The target is the epsilon chain of ATP synthase from the Patescibacteria group, or possibly one domain of it. The site is a patch of strands and loops with exposed hydrophobic side chains, bordered by a helix rich in glutamate.

Target sequence: MSKQLKLKIVTPEKLILEEDVFSVTVPTTEGEITILPDHIPLVSGLASGDIVARNKEGEIPIALVGGFVEVKNNENKETEVAILADFAENVGEITEEMIEKAKQKAEELRKQALNKEVVDYEHFETELERSLTRVKIADKWKNKKYQK

The starting minibinder, 72 residues long: ERWRFTRDADQRRAFRDLQAQARALGGTISVETGNLRLSDPRQSYVFRISPDTPDEDVLEYARAFVSRLEDR

Predicted starting complex, target first:
């Protein structure tokens, strides 16, 4: 039996994924790492990109913007990985309609910047990054085999 | 629509303690205009939160940030 770790991926608004997996690959701000069971404790910042979790049924890709990864071991010596994201979305749940809406949202935000003063610039940049990342990661995985 | 801690005094104190810990380590934790901001001299992390965001989730993010500052 292969060892597994407990993976939880959340945003402040909701739970994105909670599963036992063999591994999870994450884009840290200092490079891509793959976390396996018995990994030492770690807290690292995450870059935008995709998270890839792996279970017996295959790969689970998650689109990610912003956040932290926290690795710890619980009282039962089980490895727990928590990903605390600003935005995270299971790629298997991204439809073509959602991709098109994300493209339209990015265009609207760019027009807003061109035509009118942006009041909350940091919020604007965050929303634009979310839309662009969804499009980019969906395109990356569109012709690949993965678990939905 | 802005996030507010509940009337749980322990959670408010925990958040203020984390803010103080972050400042001592050269970082900042704040809540403004529906955003949780976690900053240090190198990076700023902004997480959108709402009135429905549980206090426990905000604390979890703040604790993770303080832990990162301690580990650098």

Every structure here comes from a model, and every effect on binding is calculated from those structures rather than measured. Each step alters the best design so far, called the parent. Changes always refer to binder residues, and at the outset the binder meets the target mostly through its third strand and second helix.

What does Glu60Ile do in the binder's second helix? It is predicted to be damaging. Glu60 forms a salt bridge with target Lys8 and rests against target Leu84, though it also lies near the like charge of target Glu70. Isoleucine removes both the attraction and the repulsion, and the variant cannot be placed reliably on the target. A long polar side chain may suit these charged surroundings better than a branched hydrocarbon.

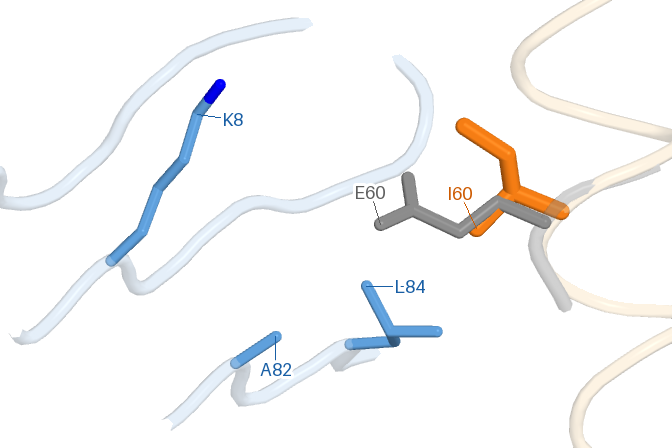
Glu60Ile, with the old side chain in gray, the new one in orange, and target Lys8, Ala82 and Leu84 in blue. Here and below, any dashes link polar atoms that lie close in one sampled model; the text counts only contacts that most of the models share.

How about Phe47Asn, in the third strand? The predicted effect is strongly negative. The parent's ring lies against Gly67, Phe68, Ala85 and Asp86 of the target, while the variant has no dependable modelled complex. Small, polar asparagine probably cannot fill the space that the ring occupies.

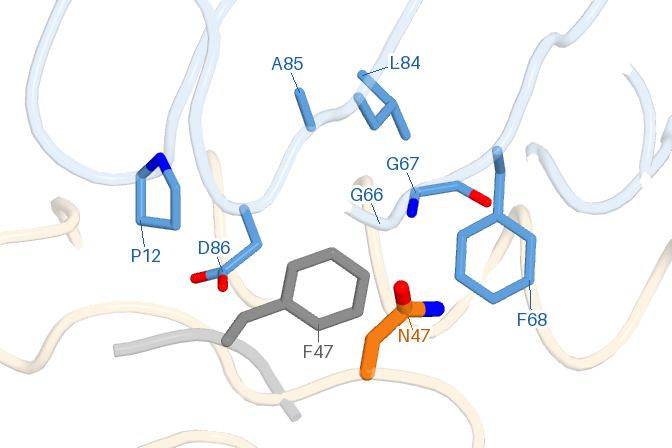
Phe47Asn overlaid on the parent's pose, near target Gly67, Phe68, Ala85 and Asp86.

What happens with Asp52Arg in a loop and Tyr61Phe in the second helix? The pair is disfavored by the calculation, and its position on the target is uncertain. Asp52 has no consistent partner, but Tyr61 hydrogen bonds to the backbone of target Val10 and Ala85 while touching target Pro12 and Leu84. Phenylalanine lacks the hydroxyl for those bonds, a plausible cost, although the loop's charge reversal could contribute.

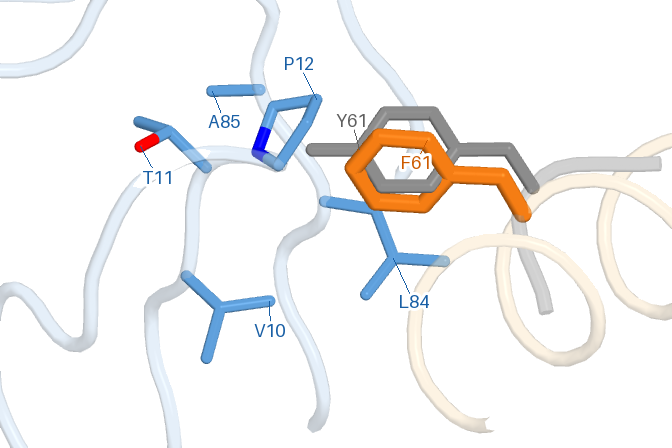
Tyr61Phe among target Val10, Pro12, Leu84 and Ala85.

And Tyr45Phe in the third strand, combined with Phe65Asp in the second helix? This step is predicted to be very damaging. Both original rings contact target Phe68, and Tyr45 also meets target Gly45. No trustworthy arrangement emerges for the variant. Putting a carboxylate beside an aromatic ring looks harsher than removing a hydroxyl, but the two effects are not separated here.

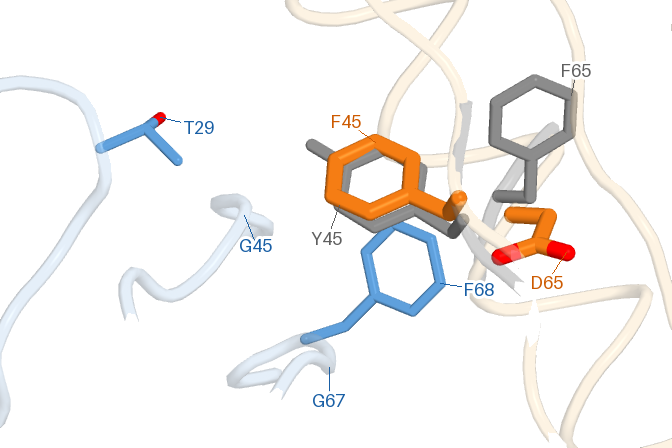
Tyr45Phe and Phe65Asp superimposed on the parent's pose, with target Gly45 and Phe68.

How does the second helix respond to Glu60Tyr, Ser67Tyr and Arg68His? The calculation strongly disfavors them. In the parent, Glu60 pairs with target Lys8, Ser67 touches target Val43, and Arg68 stretches over target Val43, Ser44 and Phe68. The new rings may fit poorly along this face of the helix, though the variant's placement is too doubtful to say which is responsible.

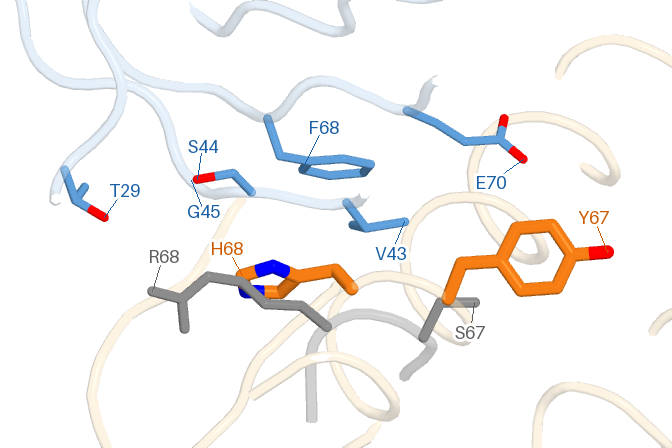
Arg68His and Ser67Tyr beside target Val43, Ser44 and Phe68.

What about Arg68Glu and Asp71Gln, toward the end of that helix? Together they are predicted to be advantageous, and both are carried forward. Glu68 keeps the arginine's contacts with target Val43, Ser44 and Phe68. Where Asp71 only grazes target Val43, Gln71 settles against it and hydrogen bonds to its backbone. Glutamine's extra reach and ability to donate a hydrogen bond offer a likely explanation, but the gain belongs to the pair.

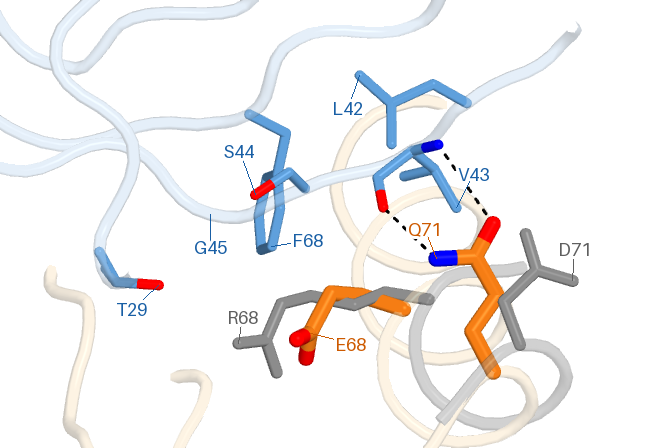
Arg68Glu and Asp71Gln with target Val43, Ser44 and Phe68.

Does it matter if the same binder position becomes a lysine, through Glu68Lys? It does: the predicted effect is negative, so glutamate stays. Lysine still touches target Val43 and Phe68 but loses target Ser44, and binder Ser67 slips off target Val43. Binder Glu60 recovers a salt bridge to target Lys8 that this parent lacks and escapes the like charge of target Glu70, apparently without making up for the lost packing.

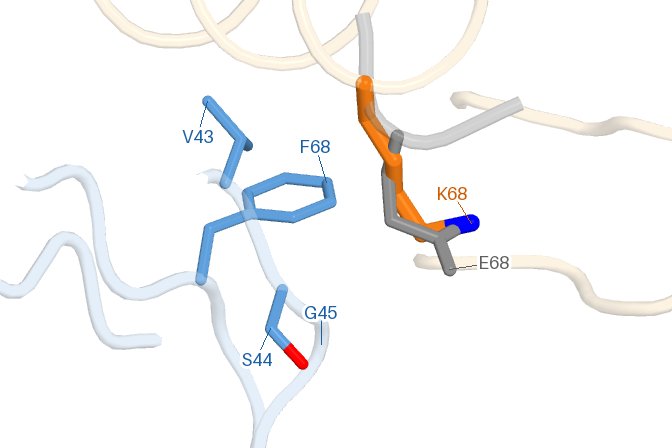
Glu68Lys next to target Val43, Ser44, Gly45 and Phe68.

What comes of making Glu32Lys, Val46Arg and Asp57Ile at once? The combination is favored by the calculation and becomes the parent. In the third strand, Arg46 keeps valine's contact with target Glu122 and adds a salt bridge to it. In the second helix, Ile57 sits against target Pro12, which the aspartate hardly reaches. Either could help, one by matching a charge and the other by covering a nonpolar ring. Binder position 32, in the first strand, has no stable contact before or after, and binder Glu68 loses touch with target Phe68.

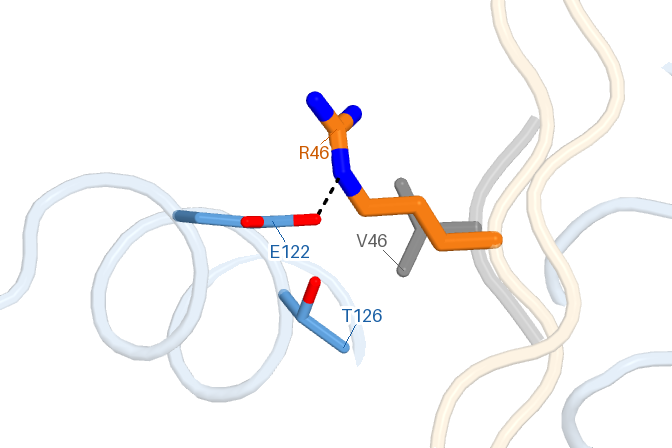
Val46Arg alongside target Glu122 and Thr126.

How do Leu38Met, Phe47Met and Glu60Asn fare? They are predicted to be damaging. Met38, in the second strand, touches target Phe68 just as leucine does. Met47 keeps target Phe68 and Asp86 but gives up target Gly67 and Ala85, and Asn60 only brushes target Leu84. Thinner packing at these two positions may outweigh any relief from removing a negative charge near target Glu70.

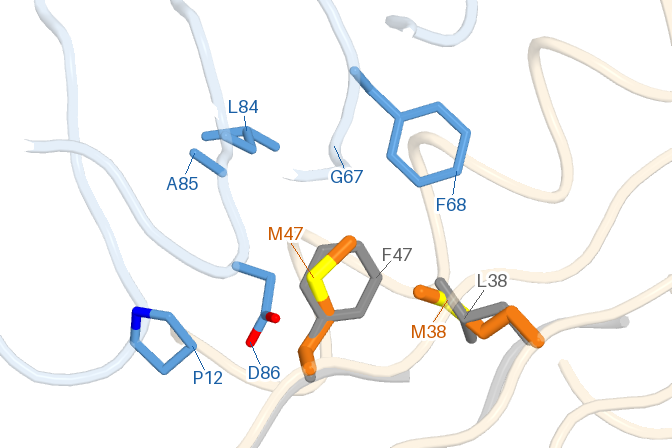
Phe47Met and Leu38Met with target Gly67, Phe68, Ala85 and Asp86.

What is the effect of Arg48Leu, Tyr61Phe and Ala64Glu? The prediction is strongly negative, with no reliable complex to inspect. In the parent's third strand, Arg48 makes a backbone hydrogen bond to target Asp86 and a salt bridge to target Glu127, despite lying near target Arg130. Leucine cannot form that bridge, and Phe61 again lacks its hydroxyl. Ala64, in the second helix, sits against target Phe68 and Glu70, where glutamate could bring both crowding and repulsion. Any of the three might be costly.

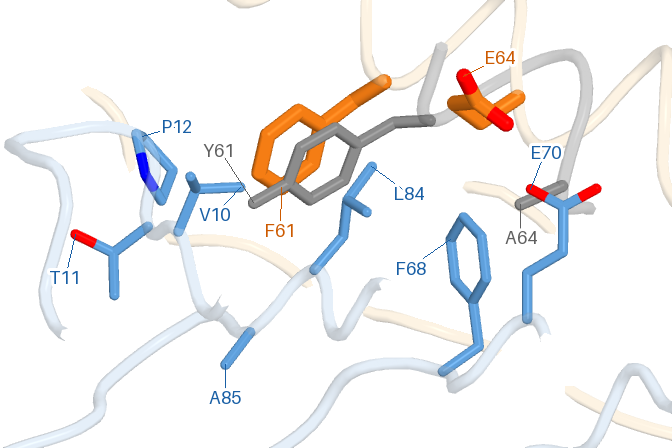
Tyr61Phe and Ala64Glu near target Val10, Phe68, Glu70 and Ala85.

What does Phe65Ser do on its own? It is heavily disfavored by the calculation. The parent's Phe65 leans on target Phe68, and with serine there the model finds no convincing placement. Since nothing else changes, this step suggests that the contact between the two rings is an important support for the interface.

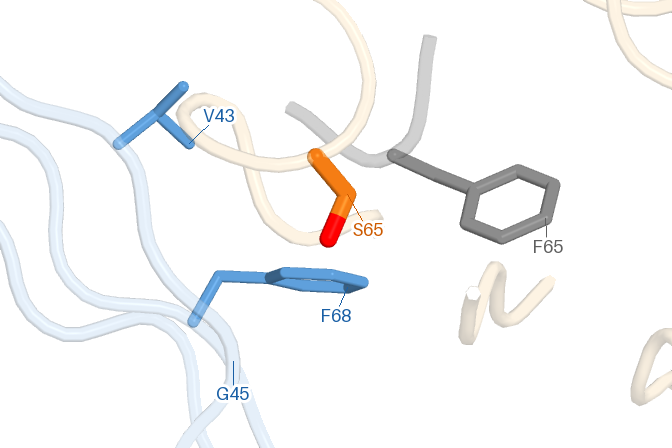
Phe65Ser laid over the parent's pose, with target Val43, Gly45 and Phe68.

What if two aromatic residues are exchanged for others, with Phe47Trp and Tyr61Phe? The predicted effect is sharply negative. Trp47 keeps target Phe68 and Asp86 and reaches target Pro12, but loses target Gly67 and Ala85. Phe61 remains well surrounded, yet its hydrogen bonds to the target backbone are gone. Binder Arg48 also loses its backbone bond to target Asp86, and binder Ala64 parts from target Glu70. The larger indole may nudge the strand out of position, compounding the missing hydroxyl.

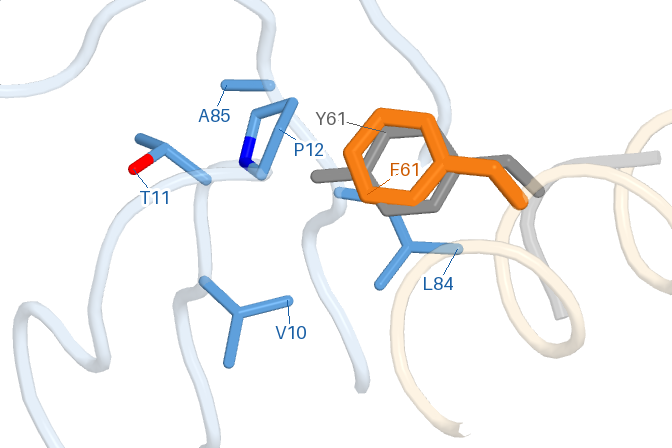
Tyr61Phe with target Val10, Thr11, Pro12, Leu84 and Ala85.

Where do Arg42Glu, Tyr45Arg and Glu70Arg leave the design? They are predicted to be tolerated, with about the same result as the parent, which is retained. The binder's loop residue 42 loses its salt bridge to target Glu30, Arg45 contacts target Phe68 as tyrosine does, and binder position 70, in the second helix, has no regular partner either way. Meanwhile binder Glu68 leaves target Val43, touches target Phe68 and bonds to the backbone of target Gly45, so gains and losses may cancel.

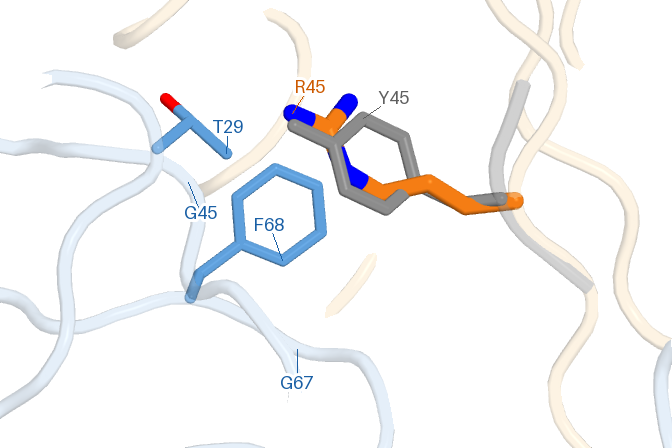
Tyr45Arg beside target Thr29, Gly45, Gly67 and Phe68.

What follows from Asn35Ile, in the second strand? The predicted effect is positive, and the change joins the parent. Asparagine makes no lasting contact, whereas isoleucine nestles against Glu122 and His123 of the target helix. Binder Thr33 gains a backbone hydrogen bond to target His123, and binder Arg46 extends its contacts to target Glu125 and Thr126. Even polar residues have carbon surfaces to cover, and isoleucine seems to use them to steady this edge of the interface.

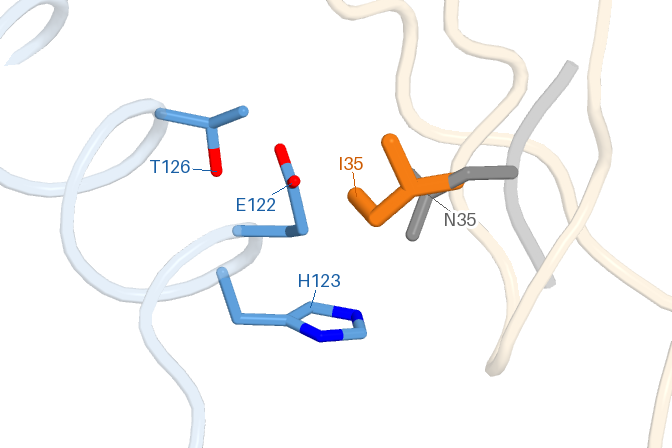
Asn35Ile with target Glu122, His123 and Thr126.

How does Phe65Val compare with this parent? It is predicted to be severely damaging. Valine still touches target Phe68, but other contacts shift: binder Arg46 moves its salt bridge from target Glu122 to Glu125, binder Arg48 loses target His123, and binder Glu68 loses target Ser44. Taken with the serine and aspartate variants, this implies that the position needs the size or flat face of a ring as well as hydrophobicity.

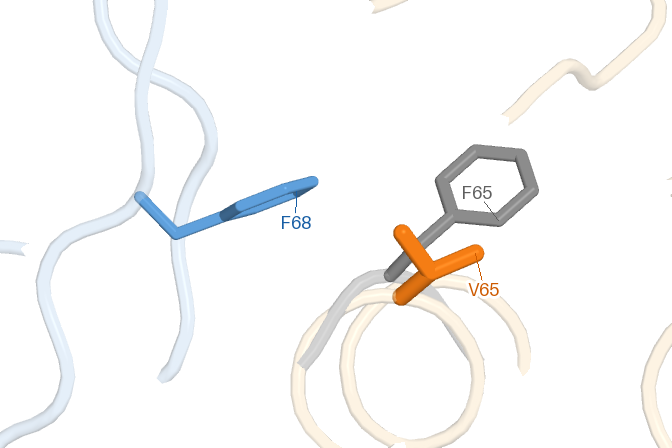
Phe65Val opposite target Phe68.

And what of Phe47Trp paired with Glu60Leu? The calculation strongly disfavors this step, so the parent stands. It replaces the ring fitted against target Gly67, Phe68, Ala85 and Asp86, along with the glutamate resting on target Leu84. The variant's geometry is too uncertain to explain the result, but every variant that alters either position fares worse than its parent.

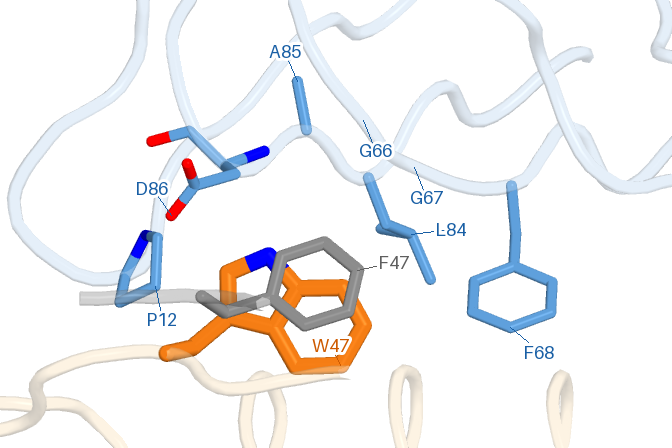
Phe47Trp among target Pro12, Gly67, Phe68, Ala85 and Asp86.

The best design of the series carries Glu32Lys, Asn35Ile, Val46Arg, Asp57Ile, Arg68Glu and Asp71Gln. The calculation favors it over the start by a wide margin, and its interface is modelled with confidence.

Its sequence: ERWRFTRDADQRRAFRDLQAQARALGGTISVKTGILRLSDPRQSYRFRISPDTPDEIVLEYARAFVSELEQR

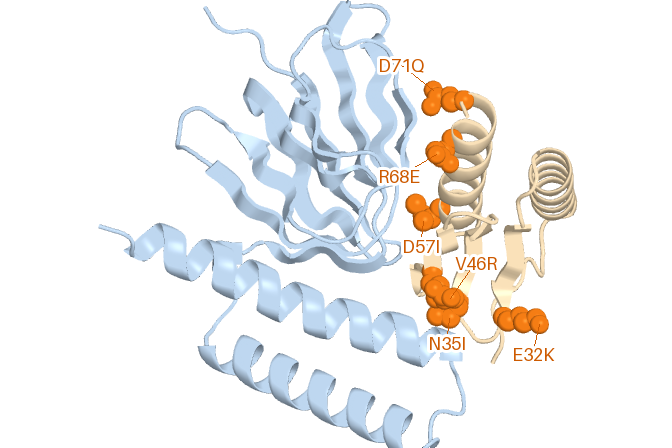
The whole final complex, with the target in pale blue, the binder in pale orange and the side chains that differ from the start as orange spheres.

Against this target, the predictions favor an aromatic center on the binder: Phe47 and Phe65 around target Phe68, and Tyr61 with its hydroxyl available to the backbone of target Val10 and Ala85. Single changes support both phenylalanines, while the case for the tyrosine rests on combined ones. Similarly indirect evidence argues for keeping binder Arg48, which bonds to target Asp86 and Glu127, and a small residue at binder position 64. Glutamate remains the preferred residue at binder position 60, although its contacts do not fully explain why.

Around that center, the favored binder has hydrophobic Ile35 and positive Arg46 facing the acidic target helix, Ile57 over target Pro12, and Glu68 and Gln71 along the strand that carries target Val43. Of these, only Ile35 and Glu68 are backed by a single-change comparison. Binder positions 42, 45 and 70 appear more forgiving. The predictions argue against smaller or polar replacements at binder positions 47 and 65 and against lysine at 68, and, less directly, against tryptophan at 47, glutamate at 64 or removing the hydroxyl from Tyr61.